The target is a bacterial cyclic-phosphate processing Receiver domain-containing protein.

Target sequence: MKVYLDDERPTPKGWHRVYWPEEAIALLQQGTVTEISLDHDLGDDAHGTGYDVVLWIEEAVATQDFQPPVIRVHSANSSARQKMESGISNIKRLSTLG

Starting antibody Fv, with heavy chain (HC) and light chain (LC) each numbered sequentially: VH: QVQLQESGAEVMKPGASVKISCKATGYTFTIYYMEWVKQRPGHGLEWIGEILPALGRAYYNEKFKGKATFTADTSSNTAYMQLSSLTSEDSAVYYCAREDNGFDYWGQGTTLTVSS VL: DIELTQSPATLSVTPGDSVSLSCRASQSIEDYLHWYQQKSHESPRLLIKYADELVSGIPSRFSGSGSGTDFTLSINSVETEDFGMYFCQQDYKKPPTFGGGTKLEIK

Predicted structure:
Amino acid sequence: MKVYLDDERPTPKGWHRVYWPEEAIALLQQGTVTEISLDHDLGDDAHGTGYDVVLWIEEAVATQDFQPPVIRVHSANSSARQKMESGISNIKRLSTLG
Amino acid sequence: QVQLQESGAEVMKPGASVKISCKATGYTFTIYYMEWVKQRPGHGLEWIGEILPALGRAYYNEKFKGKATFTADTSSNTAYMQLSSLTSEDSAVYYCAREDNGFDYWGQGTTLTVSS
Amino acid sequence: DIELTQSPATLSVTPGDSVSLSCRASQSIEDYLHWYQQKSHESPRLLIKYADELVSGIPSRFSGSGSGTDFTLSINSVETEDFGMYFCQQDYKKPPTFGGGTKLEIK
């Protein structure tokens, strides 16, 4: 399953849209997600951002031997994108340390 | 093999509530949105909203907020829609449908008649 | 909400005729337009997704075209089982919305 986390953009063909981090995380926990594409800004930062998903994956890889999907970022927010991509690099490092 | 089986037709009085069920078989119920659609003659098809069964997270068309409430039971692979404070405007056929890049499988429909 | 306008409301044809049904959106929906068939006393059936992608198991006499605001469903050589209602639906922006339908009936 390819998962698209975004509150506004049209869903890419063949992707499954979710609106909030906890929805993305629920699907990740099913073990069926092969690829995920994350926006950061979801319309209410108090409810969460796409960075929350990156943090969850990092923790899951580090503590639960979680196999991460391919992780992409489609956010137009350049500082958020840099932060999320740094987290993705950490996930790759952690998953190779085994 | 994907099947959505809805509950049977209902005849209700104004002011009552009704709960329509949609039992899913043949796919992983928890990870696909279940859609709810209303059909009335002369009003076509209207999207009521959807639920993600894994979380019970529901999203409603603004027109149906306060009218419809969605739940899901992941142990029985059954989605539910409750309609409250029924009026004659609620008389319609109600469908559940799975969302997977379009509404690719539909229930057989549940006819609701609200009459005094 | 994005409004979809279908025309004509009713189309009377003889089996063997070829027909085109129109769906127009109140704003651009790119190609996020799906077509459904609903026969009498049945639930809708997805025919075409994303304007032009024929769903597996749907006869090749059905085809779709268009993008932006103007979309067409074509049926080449209508068969007796094709009579019924046809609806377009957009999922470009929430809420997803449906057109009012075109009834395809026997002349």
């Amino acid at each position: 399953m390819k998962v698209y986390l975004d509150d506004e953009r049209p869903t890419p063909k063949g992707w499954h849209r979710v609106y909030w981090p906890e929805e993305a995380i629920a699907l990740l926990q099913q073990g069926t997600v092969t690829e995920i594409s994350l926006d950061h800004d979801l319309g209410d930062d108090a409810h969460g951002t796409g960075y929350d998903v990156v943090l969850w994956i990092e923790e899951a890889v580090a503590t639960q031997d979680f196999q991460p999907p391919v992780i992409r970022v489609h956010s137009a927010n350049s500082s958020a994108r840099q932060k999320m991509e740094s987290g993705i690099s950490n996930i790759k490092r952690l998953s190779t340390l085994g | 093999q994907v099947q959505l089986q809805e509950s049977g037709a209902e005849v209700m009085k104004p002011g009552a509530s009704v709960k329509i069920s949609c039992k899913a078989t043949g796919y992983t119920f928890t990870i696909y949105y279940m859609e709810w659609v209303k059909q009335r003659p002369g009003h076509g098809l209207e999207w009521i909203g959807e639920i993600l069964p894994a979380l019970g997270r529901a999203y409603y068309n603004e027109k149906f907020k306060g009218k419809a409430t969605f739940t899901a039971d992941t142990s029985s692979n059954t989605a539910y829609m409750q309609l409250s404070s029924l009026t004659s405007e609620d008389s319609a056929v109600y469908y559940c449908a799975r969302e997977d890049n379009g509404f690719d499988y539909w229930g057989q429909g549940t006819t609701l008649t609200v009459s005094s | 909400d994005i409004e979809l306008t279908q025309s004509p409301a009713t189309l009377s044809v003889t089996p063997g005729d070829s027909v085109s049904l129109s769906c127009r959106a109140s704003q651009s929906i790119e190609d996020y337009l799906h077509w459904y068939q609903q026969k009498s006393h049945e639930s809708p059936r997805l025919l075409i997704k994303y304007a032009d992608e024929l769903v597996s198991g749907i006869p090749s006499r059905f085809s779709g075209s268009g993008s932006g605001t103007d979309f067409t469903l074509s049926i080449n050589s209508v068969e007796t089982e094709d009579f019924g209602m046809y609806f377009c639906q957009q999922d470009y922006k929430k809420p997803p919305t449906f057109g009012g339908g075109t009834k395809l009936e026997i002349k």

Every structure and binding effect here is predicted by computation, and none is measured in a laboratory.

## Trial 1: HC 31 and 55

Relative to the starting design, HC I31V+L55P leaves the predicted association about the same, so we keep neither substitution. In CDR-H1, Val31 preserves isoleucine's packing against the target's Met1 and Gln30 and adds Leu27. In CDR-H2, Pro55 stays against Glu22 and Glu23 on the target's helix but loses Ala26. These small nonpolar exchanges may simply balance out.

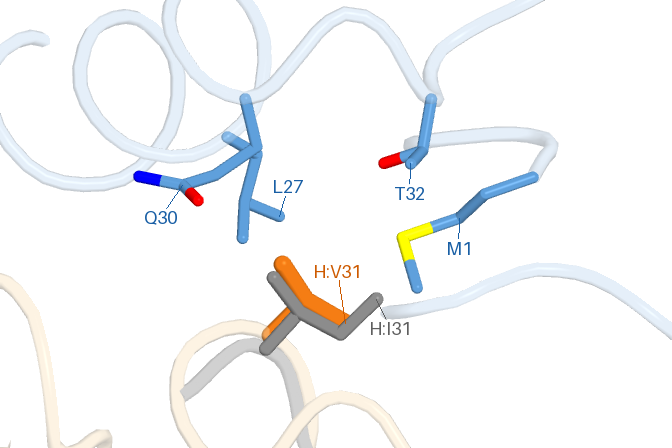
HC I31V beside the target's Met1, Leu27, Gln30 and Thr32, with the old side chain gray, the new one orange and target residues blue. The close-ups each come from a single predicted structure, whose polar contacts are dashed; some don't hold up in repeat predictions, and the text doesn't count them.

## Trial 2: HC 59 and LC 50

HC Y59I+LC Y50D is predicted to reduce affinity sharply, and we discard it. HC Tyr59, in CDR-H2, packs against the target's Tyr19 and hydrogen-bonds to Glu23, while LC Tyr50, in CDR-L2, lies against Lys13. Losing both rings could be costly, but the variant's placement is too uncertain for us to read its contacts.

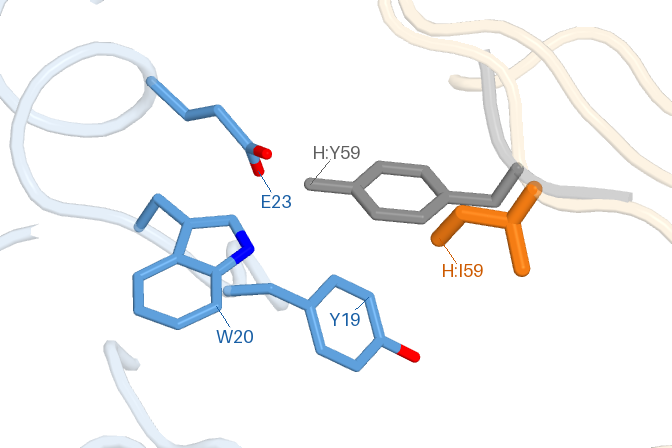
HC Y59I with the target's Tyr19, Trp20 and Glu23.

## Trial 3: HC 32 and 33

The binder bearing HC Y32L+Y33M is expected to stick better than the starting design, and it becomes the best design so far. Both positions lie in CDR-H1. Leu32 holds on to the target's His16 but lets go of Met1. Met33 gives up tyrosine's hydrogen bond to Glu23 and only grazes the target.

Elsewhere, HC Thr30 gains a hydrogen bond to Gln30 and LC Glu53 a salt bridge to Lys13, although HC Leu52 loses Leu27. Perhaps slimmer side chains let the antibody settle differently, but we cannot credit either substitution alone.

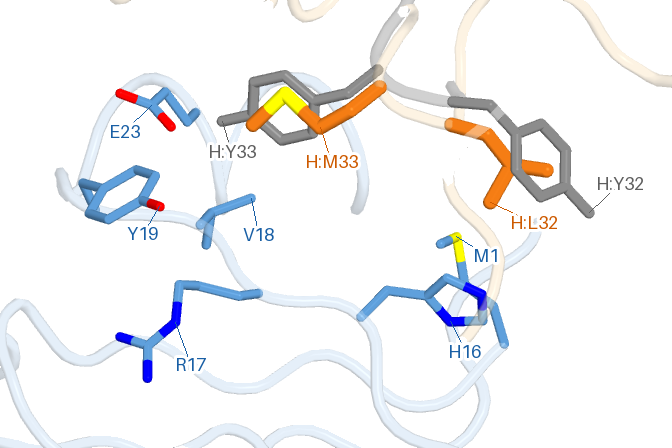
HC Y32L+Y33M with the target's Met1, His16, Arg17, Tyr19 and Glu23.

## Trial 4: HC 52 and LC 92

Against the best design so far, HC L52A+LC Y92E greatly weakens the modelled association and is dropped. HC Leu52, in CDR-H2, rests on the target's Glu23, which alanine can hardly reach. In CDR-L3, Glu92 still meets Pro10, though it puts a charge against that nonpolar ring. HC Ile31 also loses Gln30, and HC Asp100 its hydrogen bond to His16. Either substitution could be responsible.

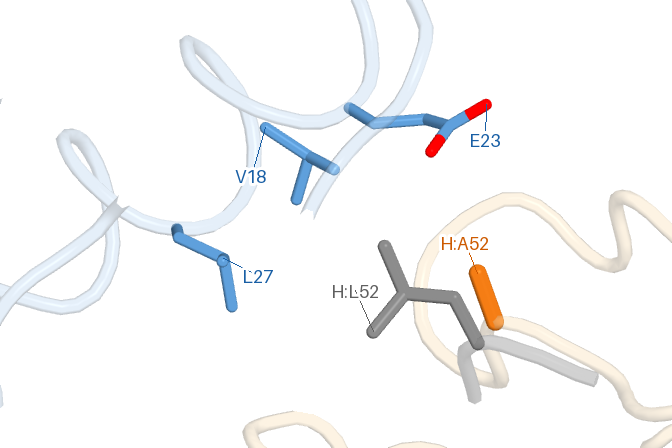
HC L52A with the target's Val18, Glu23 and Leu27.

## Trial 5: HC 52

HC L52S alone is computed to be a strongly affinity-reducing change, so leucine stays. Like alanine, serine makes only glancing contact with the target's Glu23, and the same contacts from HC Ile31 and Asp100 disappear. With just one substitution, we can infer that this position needs nonpolar bulk, probably to cover the hydrocarbon part of the glutamate side chain.

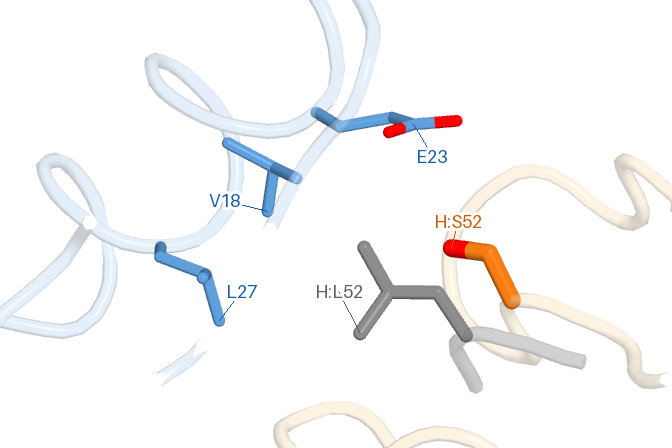
HC L52S with the target's Val18, Glu23 and Leu27.

## Trial 6: HC 55

With HC L55V, the binder is predicted to hold the target better than the best design so far, and we carry valine forward. It keeps leucine's packing against the target's Glu22 and Glu23 and loses Ala26. A compact side chain may fit this helix more comfortably, but the contacts themselves do not explain the gain.

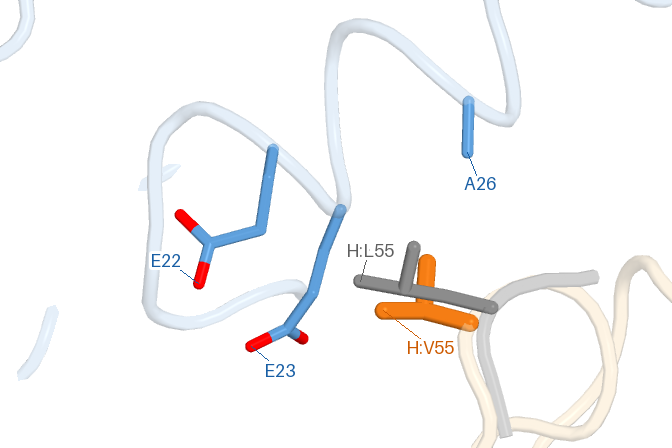
HC L55V with the target's Glu22, Glu23 and Ala26.

## Trial 7: HC 52 and LC 50

HC L52F+LC Y50R makes the computed association much weaker than in the best design so far, and we set the pair aside. HC Phe52 extends leucine's contact with the target's Glu23 to Leu27. LC Arg50 still lies against Lys13 and adds a hydrogen bond to the Thr11 backbone. So richer contacts are no guarantee. Placing arginine beside a positively charged lysine may be the cost, though this pair cannot establish that.

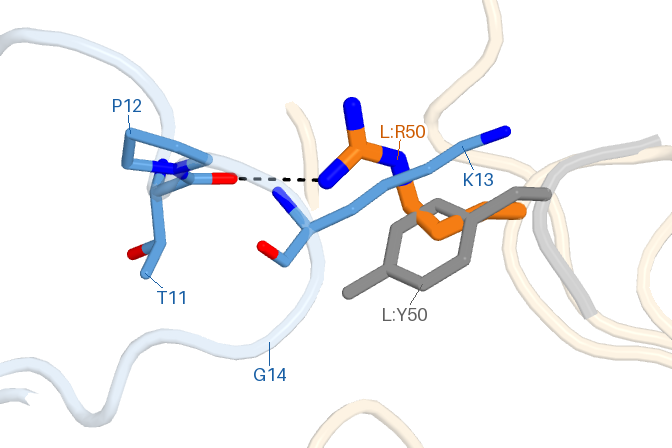
LC Y50R with the target's Thr11, Pro12, Lys13 and Gly14.

## Trial 8: HC 32 and LC 92

The HC L32D+LC Y92F variant lowers predicted affinity and is not kept. HC Leu32 packs against His16 on the target's strand, whereas the short, charged aspartate only brushes it. HC Asp100 also loses its hydrogen bond to that histidine. LC Phe92 covers Pro10 as tyrosine does, so the looser hold on His16 is the likelier explanation.

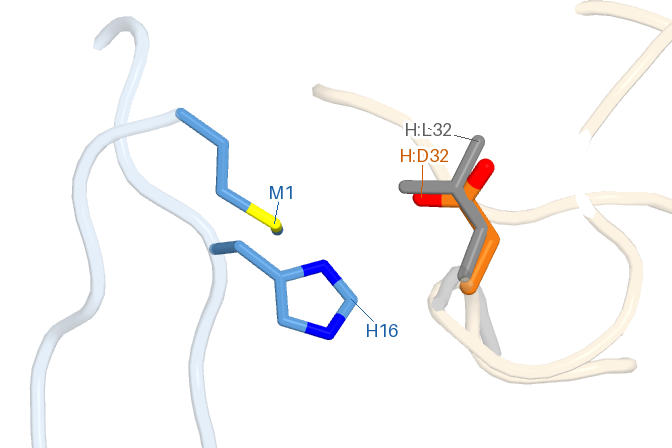
HC L32D with the target's Met1 and His16.

## Trial 9: HC 59 and LC 92

The binder bearing HC Y59F+LC Y92R is expected to stick far worse than the best design so far, and both tyrosines stay. HC Tyr59 now touches the target's Tyr19 and Trp20 and hydrogen-bonds to Glu23. Phenylalanine, lacking the hydroxyl, makes no lasting contact. LC Arg92 still reaches Pro10 but trades an aromatic ring for a charge. The loss could come from either site.

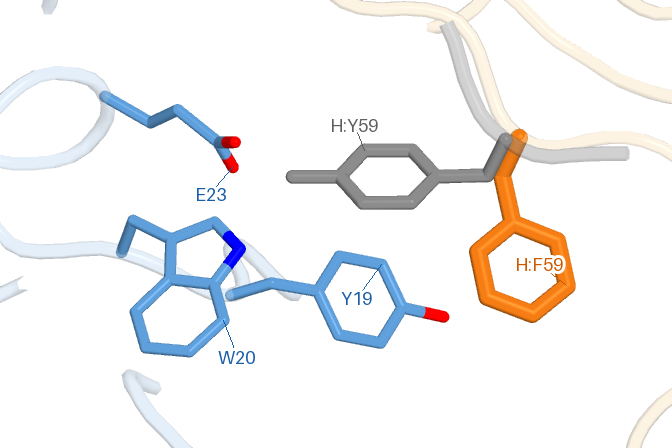
HC Y59F with the target's Tyr19, Trp20 and Glu23.

## Trial 10: HC 54 and LC 92

Relative to the best design so far, HC A54I+LC Y92L does not appreciably alter the predicted association, so we adopt neither. In CDR-H2, Ile54 packs against the target's Ala26 and Gln30, which alanine only skims, and LC Leu92 maintains the Pro10 contact. Lost hydrogen bonds, from HC Thr30 to Gln30 and HC Asn101 to the Gly14 backbone, may offset the added packing.

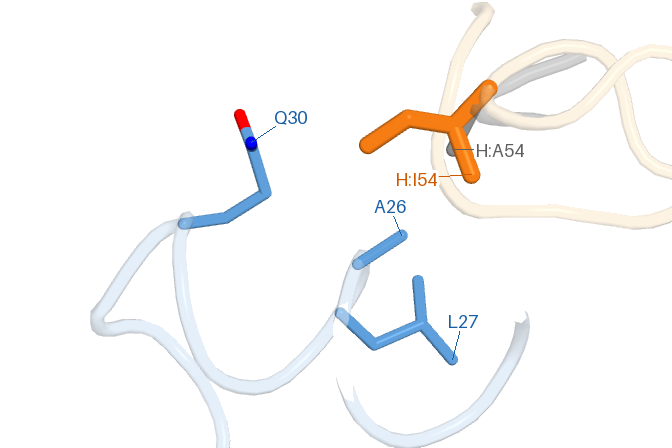
HC A54I with the target's Ala26, Leu27 and Gln30.

## Trial 11: HC 52 and LC 32

HC L52M+LC Y32W is modelled as an affinity-reducing change, and we leave it behind. HC Met52 keeps the target's Glu23 and adds Leu27. In CDR-L1, Trp32 reproduces tyrosine's packing on Pro10 and Thr11 and its hydrogen bond to the Thr11 backbone. Elsewhere, HC Asp100 loses its bond to His16, while HC Thr30 and Arg57 gain contacts. These mixed changes offer no clear explanation.

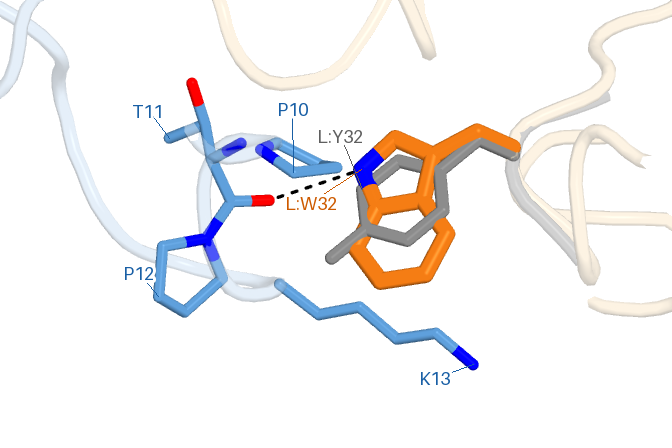
LC Y32W with the target's Pro10, Thr11, Pro12 and Lys13.

## Trial 12: HC 101 and LC 32

With HC N101F+LC Y32F, the binder is predicted to stick far worse than the best design so far, and we drop the pair. HC Asn101, in CDR-H3, hydrogen-bonds to the target's backbone at Gly14 and Trp15. Phenylalanine packs against those residues and His16 but cannot supply the bonds. LC Phe32 likewise keeps its packing and loses the bond to Thr11. HC Met33 and Glu50 also lose Tyr19. The likely lesson is that this loop's exposed backbone needs polar partners.

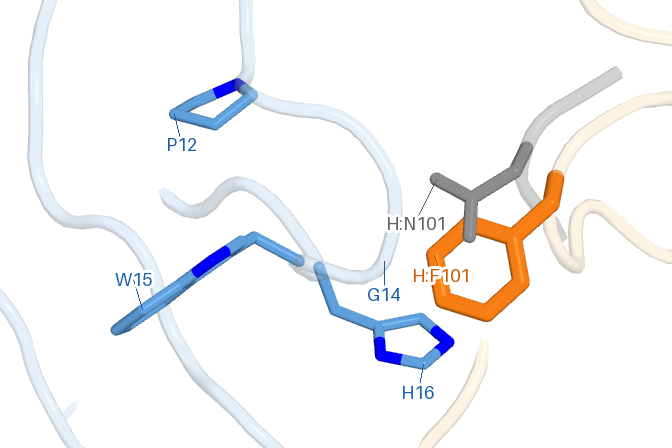
HC N101F with the target's Pro12, Gly14, Trp15 and His16.

## Trial 13: HC 31 and LC 94

Compared with the best design so far, HC I31F+LC K94Q weakens the computed association and is not retained. HC Phe31 keeps isoleucine's contacts with the target's Met1 and Gln30 but exchanges Leu27 for Thr32. In CDR-L3, Gln94 preserves lysine's hydrogen bond to Tyr19 without the charge. Leaving the hydrophobic Leu27 may matter, though we cannot separate the two effects.

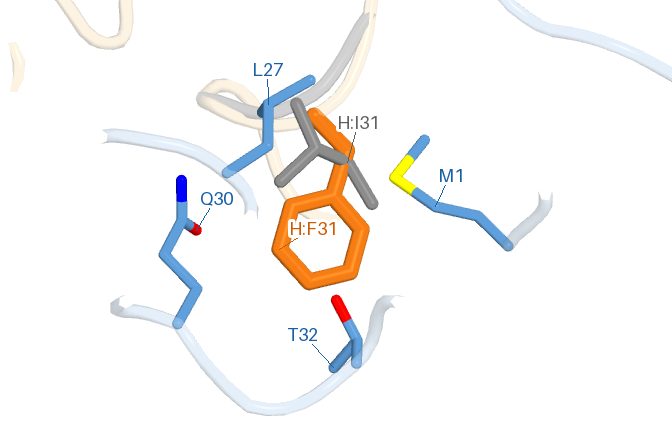
HC I31F with the target's Met1, Leu27, Gln30 and Thr32.

## Trial 14: HC 52 and 59

HC L52F+Y59L is predicted to enhance affinity, and this variant becomes the best design so far. Phe52 again spans the target's Glu23 and Leu27. Leu59 packs only against Tyr19, giving up Trp20 and the hydrogen bond to Glu23, so that bond appears dispensable here. HC Arg57 gains Tyr19 but loses its salt bridge to Glu22, and HC Met33 and Glu50 lose Tyr19.

Better nonpolar coverage may outweigh these losses, though neither substitution is tested alone. Since Phe52 also appears in trial 7, suspicion there falls more heavily on LC Arg50.

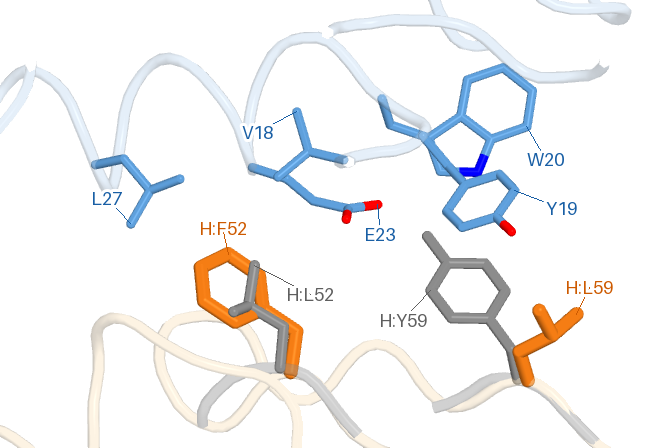
HC L52F+Y59L with the target's Tyr19, Trp20, Glu23 and Leu27.

## Trial 15: HC 100 and LC 32

The binder bearing HC D100M+LC Y32N is expected to hold the target less well than the best design so far, and we keep neither substitution. HC Asp100, in CDR-H3, now only grazes the target's His16, and methionine finds no stable partner. LC Asn32 loses tyrosine's packing on Pro10 and Thr11 along with the backbone hydrogen bond. That probably matters more, and a regained salt bridge from LC Glu53 to Lys13 does not make up the difference.

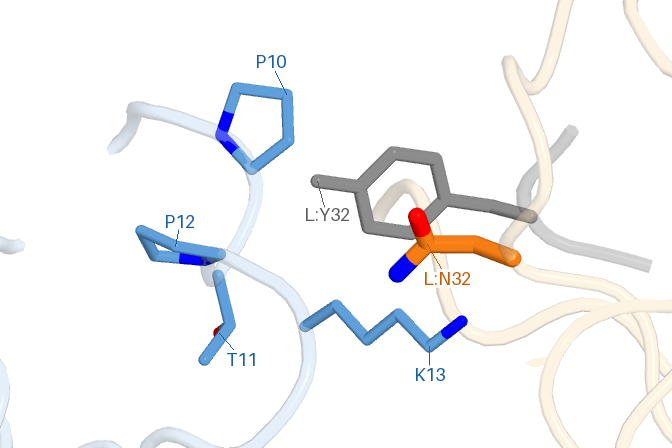
LC Y32N with the target's Pro10, Thr11, Pro12 and Lys13.

## What this target wants

The best design overall comes from trial 14 and carries HC Y32L+Y33M+L52F+L55V+Y59L with an unchanged LC. Its interface is confidently modelled, and its predicted binding is far stronger than at the start.

Final sequence: VH: QVQLQESGAEVMKPGASVKISCKATGYTFTILMMEWVKQRPGHGLEWIGEIFPAVGRALYNEKFKGKATFTADTSSNTAYMQLSSLTSEDSAVYYCAREDNGFDYWGQGTTLTVSS VL: DIELTQSPATLSVTPGDSVSLSCRASQSIEDYLHWYQQKSHESPRLLIKYADELVSGIPSRFSGSGSGTDFTLSINSVETEDFGMYFCQQDYKKPPTFGGGTKLEIK

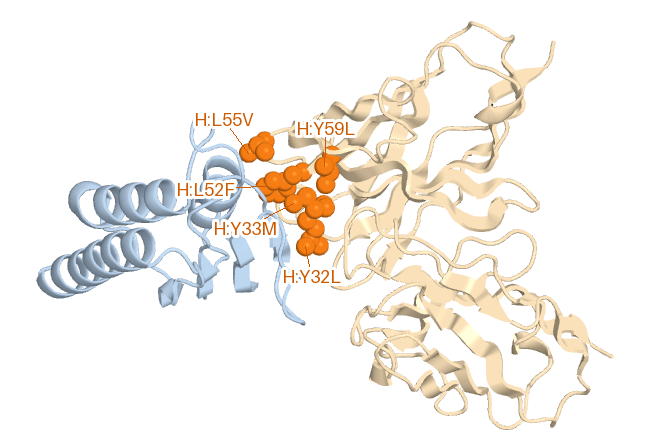
The final complex, with the target pale blue, the binder pale orange and side chains that differ from the start as orange spheres.

Along the target's helix, the predictions favor nonpolar side chains of the right size: a bulky one at HC 52 over Glu23 and Leu27, a compact valine at HC 55, and an aliphatic one at HC 31 against Met1 and Leu27. HC Thr30 adds hydrogen bonding to Gln30, and HC Arg57 a salt bridge to Glu23. Leucine suits HC 32 against His16 and HC 59 against Tyr19, at least alongside HC Met33 and Phe52, respectively.

Along the loop from Pro10 to Trp15, they favor keeping the original partners. HC Asn101 and LC Tyr32 bond to the backbone, LC Tyr92 covers Pro10, and LC Asp31 and Tyr50 meet Lys13 with an opposite charge and an aromatic face.

The clearest thing to avoid is a small side chain at HC 52. More tentatively, because the evidence comes from paired substitutions, the predictions discourage charges at HC 32, LC 50 and LC 92, and any substitution that strips the loop's backbone of its hydrogen-bond partners.